Student: The target is a B-like cyclin from Pentapetalae: MIYTTIDTFYLTDQQLTNSPSRKDGIDEATETTLRIYGCDLIQESGILLRLPQAVIATAQVLFHRFYCKKSFAQFNVKKVAASCVWLASKLEENPRKARQVLIIFHRMECKRENLPMEYLDFYSKV

The starting binder is a nanobody: EVQLVESGGGVVQPGGSLRLSCVASRITVRNHIIAWYRQTPGNQRDWLATILTSGGTSYADSVKGRFTVSRDNAKNTVYLQMNSLRPEDTALYYCRDFTSDYWGQGTLVTVSS

The two are predicted to dock like this:
Amino acid sequence: MIYTTIDTFYLTDQQLTNSPSRKDGIDEATETTLRIYGCDLIQESGILLRLPQAVIATAQVLFHRFYCKKSFAQFNVKKVAASCVWLASKLEENPRKARQVLIIFHRMECKRENLPMEYLDFYSKV
Amino acid sequence: EVQLVESGGGVVQPGGSLRLSCVASRITVRNHIIAWYRQTPGNQRDWLATILTSGGTSYADSVKGRFTVSRDNAKNTVYLQMNSLRPEDTALYYCRDFTSDYWGQGTLVTVSS
């Protein structure tokens, strides 16, 4: 059950059963885990970008709303999470450049995989 | 760059078994959500099974009870044990890392009657 506010983001049982990810065959347990993972990425990146909690919460709402309409089978969790962080920062008038967001997501990936920052070619495009 | 390499495909008779392997590099599979998919020509890739970071597993109804996904963290490998194979299981089988959005190149399974 995805619940982002008490009164405004509440899916019916049929909407949950008929989600695009379920129609692509992904079961509830996998979808729920991917939603938690995406929200964790948004939280961690928001902290690293020094974004207010209100911006982070907005990004998480955008993320959940996106996956009410799109499937995890077709849209990458990391890319959507990054887009939601960027968009939420802009909507809440506390903007971060897309490059800043991408760099932070890249740093998070390197840290989680124990890879050196300099090892990856990501910065060569800046 | 993440690499996922599937192996273990081949030709088997109906009712037979195969074990597919997905060997990962540059990621630690314990920290990733890894799934198996299959694809027949002209069709979209179908989700089959997922192994979660917790070690929990889930399966599509079409394979539940016949297929088992597992993980060996020491070998950085995810397996798909396929039992009671049927001709309709003939497909190209992929592993996918949802966390990094990488796919393997696939391993072909042919179940011939």

How does it sit?

Tutor: The structures and rankings here come from computation, not from measured binding. Numbering runs sequentially along each chain, without an antibody scheme.

CDR1 lies against target E113 and Y119, with binder H32 hydrogen-bonding to E113 and binder I33 reaching target T33 and L34. CDR2 meets target D27, T30 and T33, while the binder's framework W47 covers target G25 to D27. CDR3 touches target I26, L34, Y37 and the loop around A73 and N76.

Student: What does I27->H + S58->R do?

Tutor: Binder I27 rests on target E113, and binder S58 hydrogen-bonds to target D27 and T30. The mutant ranks lower than the start. It has no reliable pose, so neither replacement can be singled out.

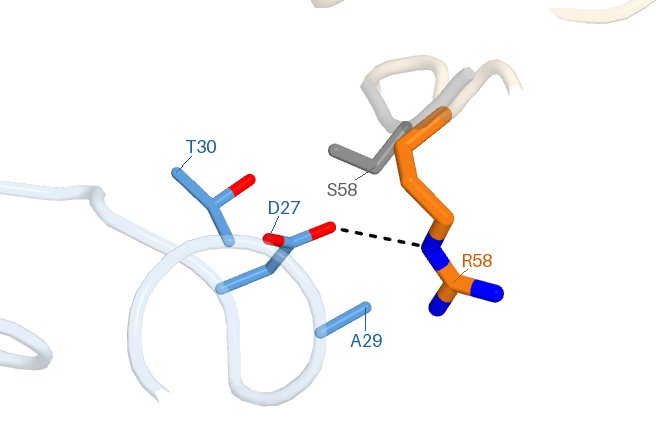
S58->R is shown with the old side chain gray, the new one orange, and target D27, A29 and T30 blue. These views use one predicted model apiece and draw its polar contacts as dashes; a bond that most other predictions lack is treated as absent in the text.

Student: And T50->I?

Tutor: Binder T50 touches and hydrogen-bonds to target T30. This replacement is expected to reduce affinity. The new pose is uncertain, but isoleucine lacks the hydroxyl for that bond, a plausible cost.

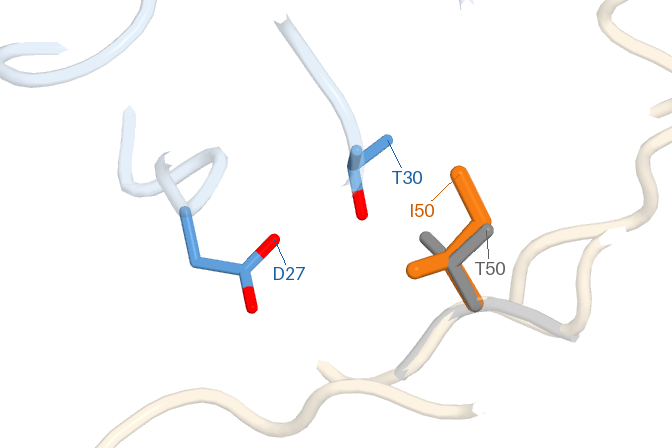
T50->I is overlaid on the earlier pose, beside target D27 and T30.

Student: What about T28->Q?

Tutor: Binder T28 hydrogen-bonds through its backbone to target E113. The mutant ranks higher and becomes the running best. Glutamine keeps that bond and adds one to the backbone of E113, probably through its longer reach. That seems to outweigh the loss of binder R26's bond to target Y119.

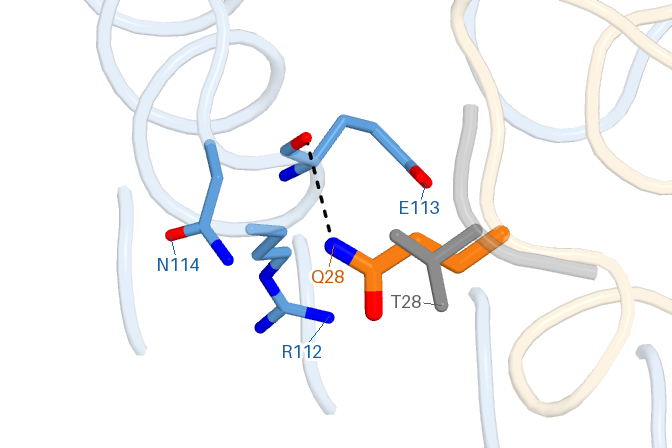
T28->Q is shown with target R112, E113 and N114.

Student: How does T99->N + S100->T fare on that background?

Tutor: Binder T99 leans on target Y37, while binder S100 only grazes target N76 and K78. The pair ranks lower. Asparagine may suit the aromatic ring less well, though without a dependable pose that is conjecture.

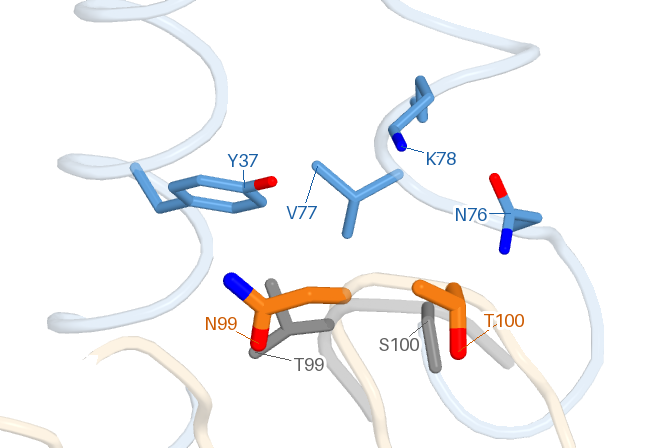
T99->N + S100->T appears beside target Y37, N76 and K78.

Student: And R96->V + S100->T?

Tutor: Binder R96 lies against target A73 and hydrogen-bonds to its backbone, and binder S100 sits at the fringe. Predicted affinity falls. The pose is unresolved; valine cannot make arginine's bond, but either replacement could contribute.

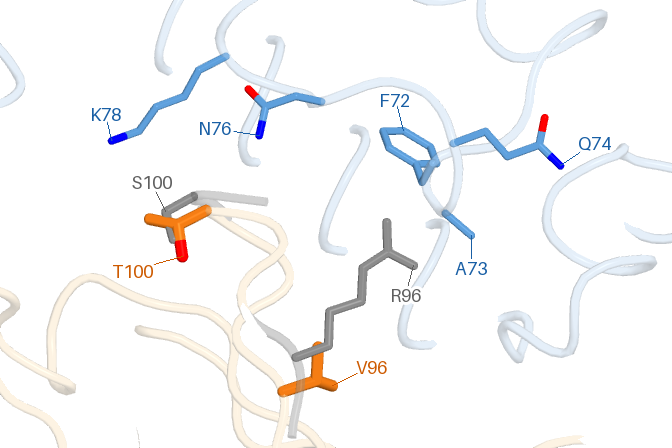
R96->V + S100->T is drawn with target F72, A73, N76 and K78.

Student: What about R96->S alone?

Tutor: This changes only the arginine that meets target A73, and it ranks lower. No trustworthy pose emerges, but serine, like valine, is probably too short to reach that loop.

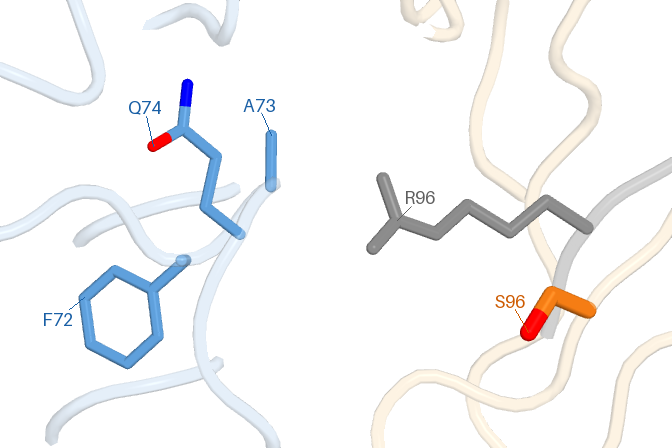
R96->S is shown near target F72, A73 and Q74.

Student: What happens with F98->N?

Tutor: Binder F98 nestles against target I26, T30 and L34. The mutant ranks far lower and cannot be placed with confidence. A small polar amide is presumably a poor substitute for a ring on this largely hydrophobic patch.

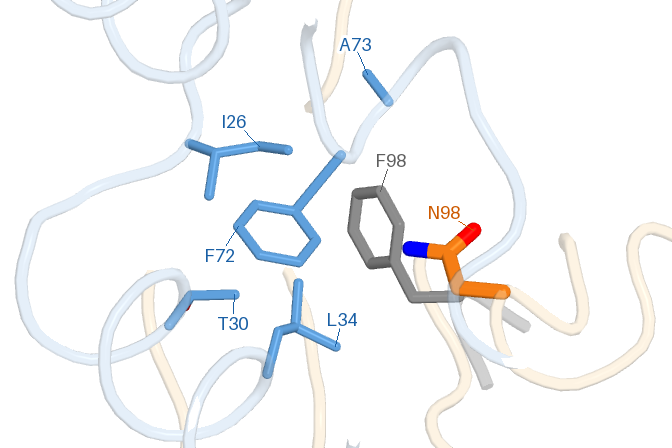
F98->N appears with target I26, T30 and L34.

Student: And T53->D?

Tutor: Binder T53, in CDR2, has no consistent target contact. The ranking is about level, so the running best still carries only T28->Q. Aspartate just brushes target T33, probably too lightly to matter.

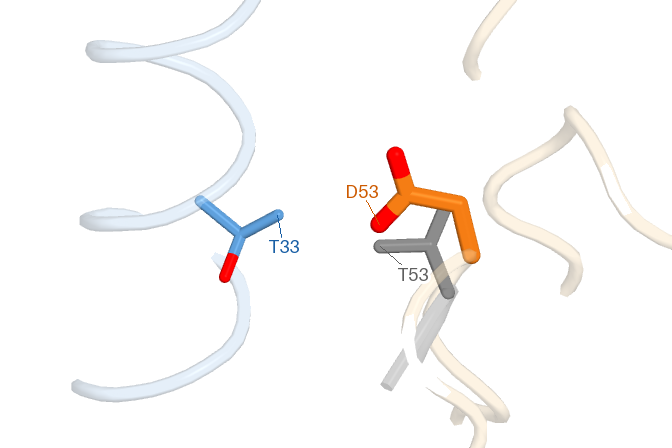
T53->D is shown beside target T33.

Student: What does L52->F + T53->N do?

Tutor: Binder L52 touches target T33, while binder T53 has no steady partner. The pair is expected to enhance affinity and joins the running best. Phenylalanine spans target A29, T30 and T33, and asparagine skims target T33 and Y37. Binder I33 also gains contact with target Y37, and binder T99 a backbone hydrogen bond to target N76. Broader coverage of the helix by the ring is a likely reason, though neither replacement is isolated.

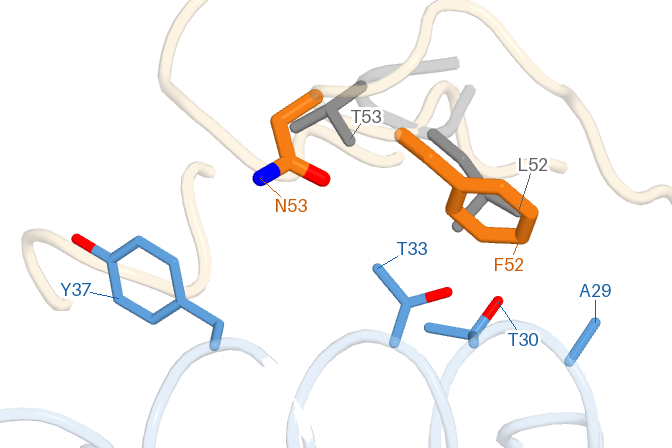
L52->F + T53->N is drawn with target A29, T30, T33 and Y37.

Student: How about Q28->Y + I33->M?

Tutor: Binder Q28 hydrogen-bonds to target E113, and binder I33 sits against target T33, L34 and Y37. This mutant ranks far lower. Its pose is unreliable; losing the amide or fitting a longer chain against the helix could each be responsible.

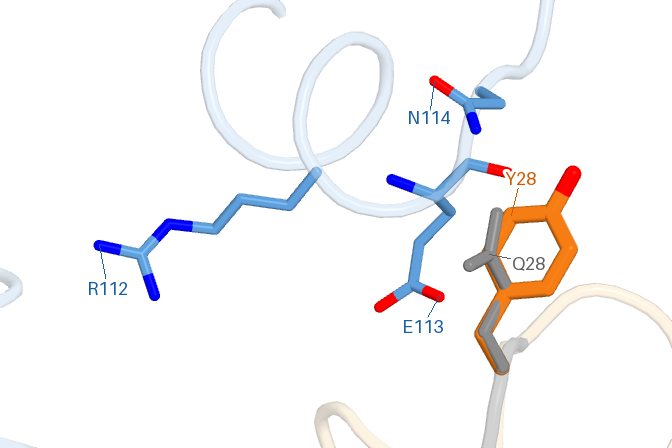
Q28->Y is overlaid on the earlier pose, near target R112, E113 and N114.

Student: And S100->R?

Tutor: Binder S100 makes only glancing contact with target N76. The replacement is expected to reduce affinity sharply. Arginine reaches target E109 and forms a salt bridge, but also brings its positive charge close to target K78. Repulsion or added bulk may outweigh the new pairing.

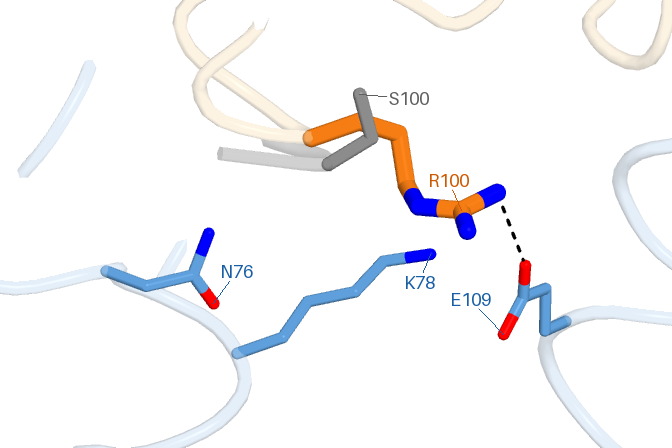
S100->R appears with target N76, K78 and E109.

Student: What about R26->V + T99->I?

Tutor: Binder R26 now only grazes target E113, L115 and Y119. Binder T99 touches target Y37 and bonds through its backbone to target N76. The mutant ranks higher and becomes the running best. Valine settles against target Y119, while isoleucine keeps threonine's contacts and adds target K78, although binder T50 loses its packing against target T30. Better nonpolar contact at either site could explain the gain.

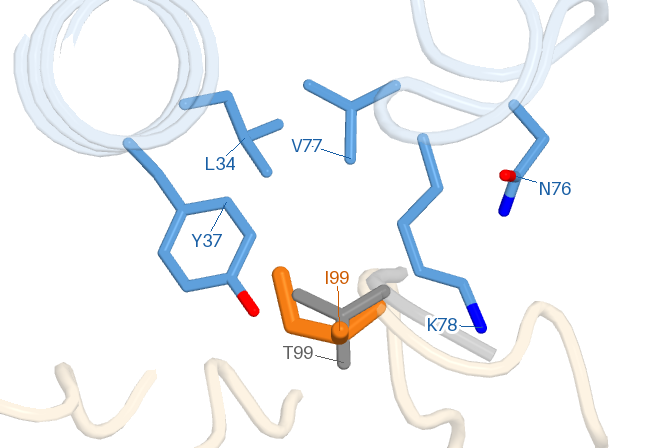
T99->I is shown with target Y37, N76 and K78.

Student: How does F98->Y + D101->V fare?

Tutor: Binder F98 covers target I26, T30 and L34, and binder D101 rests on target N76. The pair ranks far lower. Both new residues keep those contacts, but hydrogen bonds disappear between binder T50 and target T30, and between binder I99 and target N76. That suggests a costly shift in how the binder sits.

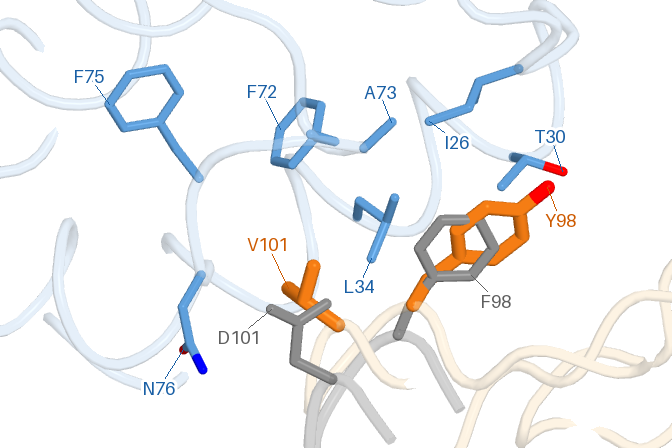
F98->Y + D101->V is drawn with target I26, T30, L34 and N76.

Student: And S58->Y?

Tutor: Binder S58 hydrogen-bonds to target D27. Expected affinity drops. Tyrosine lies against target A29 instead, which apparently does not repay the lost bond.

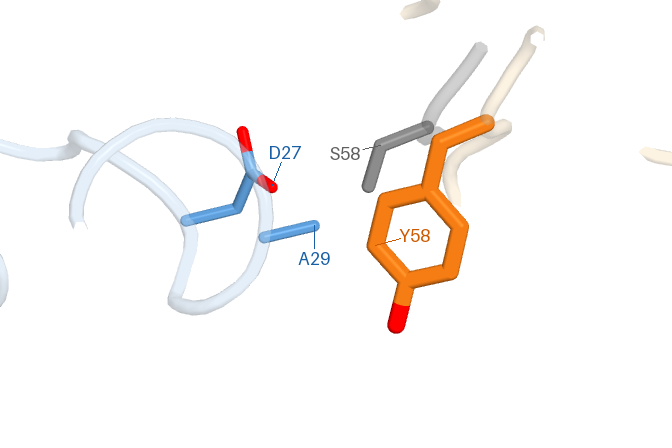
S58->Y appears beside target D27 and A29.

Student: What does V26->R + Q28->S do?

Tutor: Binder V26 touches target Y119, and binder Q28 both contacts and bonds to target E113. This mutant ranks lower. Arginine merely brushes target L115, and serine keeps only the bond from its own backbone to E113. Both losses may loosen CDR1.

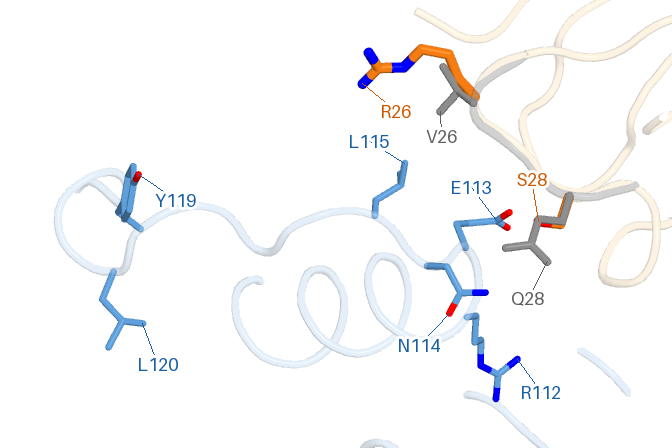
V26->R + Q28->S is shown with target E113, L115 and Y119.

Student: What about I33->V + F98->Y?

Tutor: Binder I33 meets target T33 and L34, and binder F98 meets target I26, T30 and L34. The ranking is essentially unchanged, and the running best stays. Valine retains only target L34, while tyrosine keeps the ring's contacts. Tyrosine is thus tolerated here, which casts suspicion on D101->V in the earlier pair without isolating it.

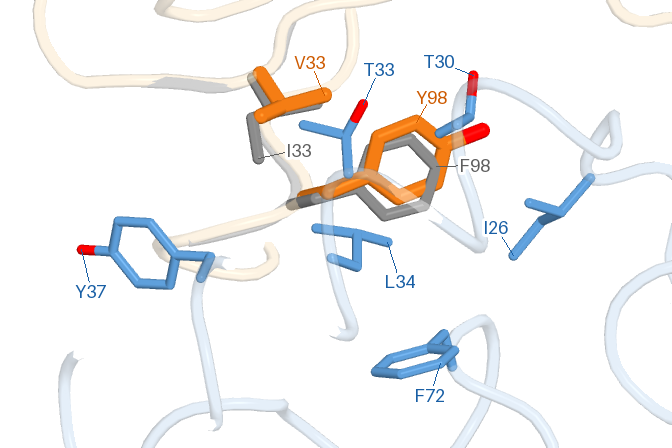
I33->V + F98->Y is drawn with target I26, T30, T33 and L34.

Student: And F52->I + S58->N?

Tutor: Binder F52 spans target A29, T30 and T33, and binder S58 bonds to target D27. Predicted affinity falls steeply. Isoleucine reaches only T33, and asparagine touches D27 without the bond. These losses probably outweigh new contacts of binder V26 with target L115 and binder T50 with target T30.

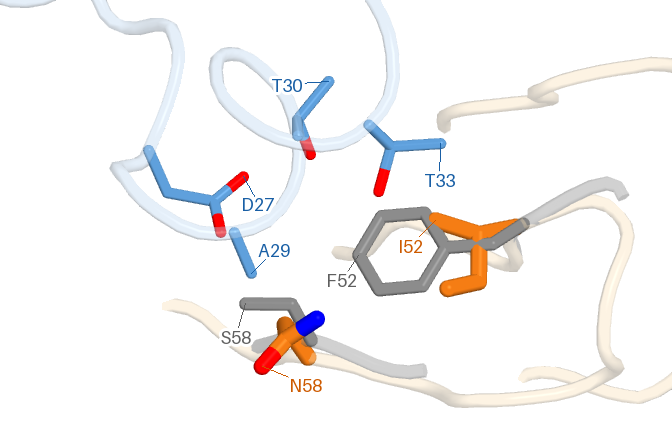
F52->I + S58->N appears with target D27, A29, T30 and T33.

Student: What happens with I99->L?

Tutor: Binder I99 lies against target Y37 and K78, with a backbone bond to target N76. The mutant ranks lower. Leucine keeps Y37 and the bond but loses K78, suggesting that side-chain shape matters as well as hydrophobicity.

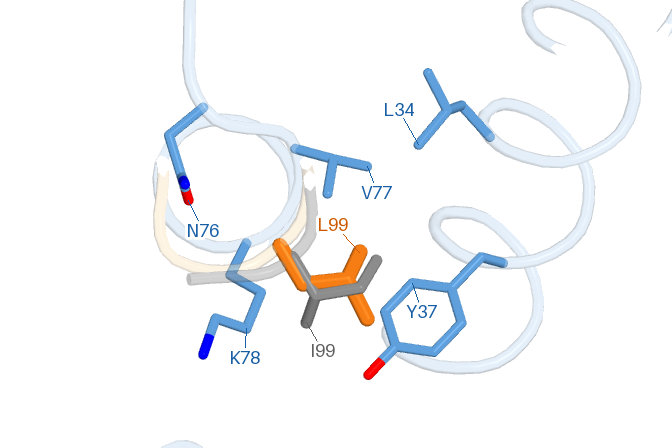
I99->L is shown beside target Y37, N76 and K78.

Student: Which design is best overall?

Tutor: The one carrying R26->V + T28->Q + L52->F + T53->N + T99->I. It ranks far higher than the start and has a confidently predicted interface. Its sequence is: EVQLVESGGGVVQPGGSLRLSCVASVIQVRNHIIAWYRQTPGNQRDWLATIFNSGGTSYADSVKGRFTVSRDNAKNTVYLQMNSLRPEDTALYYCRDFISDYWGQGTLVTVSS

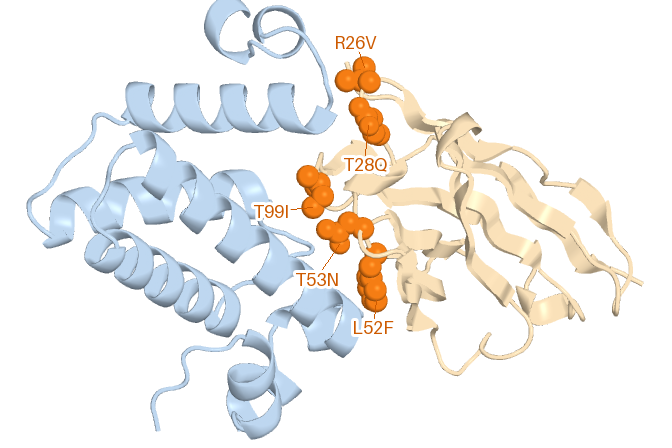
The whole final complex shows the target in pale blue, the binder in pale orange, and side chains that differ from the start as orange spheres.

Student: What does this target want from a binder?

Tutor: The predictions favor nonpolar coverage of the target helix from A29 to Y37: aromatic rings at binder positions 52 and 98, a branched aliphatic residue at 33, and isoleucine rather than leucine at 99. Binder valine 26 adds contact with target Y119.

Around that core they favor well-placed hydrogen bonds: binder Q28 and H32 to target E113, and the small hydroxyl residues T50 and S58 of the binder to target T30 and D27. They also support keeping binder R96, although it is not among the final design's main contacts, and more tentatively D101.

On the binder, they disfavor a small polar residue at 98, trading away the hydrogen bonds at 50 or 58 for bulk, and arginine at 100 beside target K78, even when it gains a salt bridge.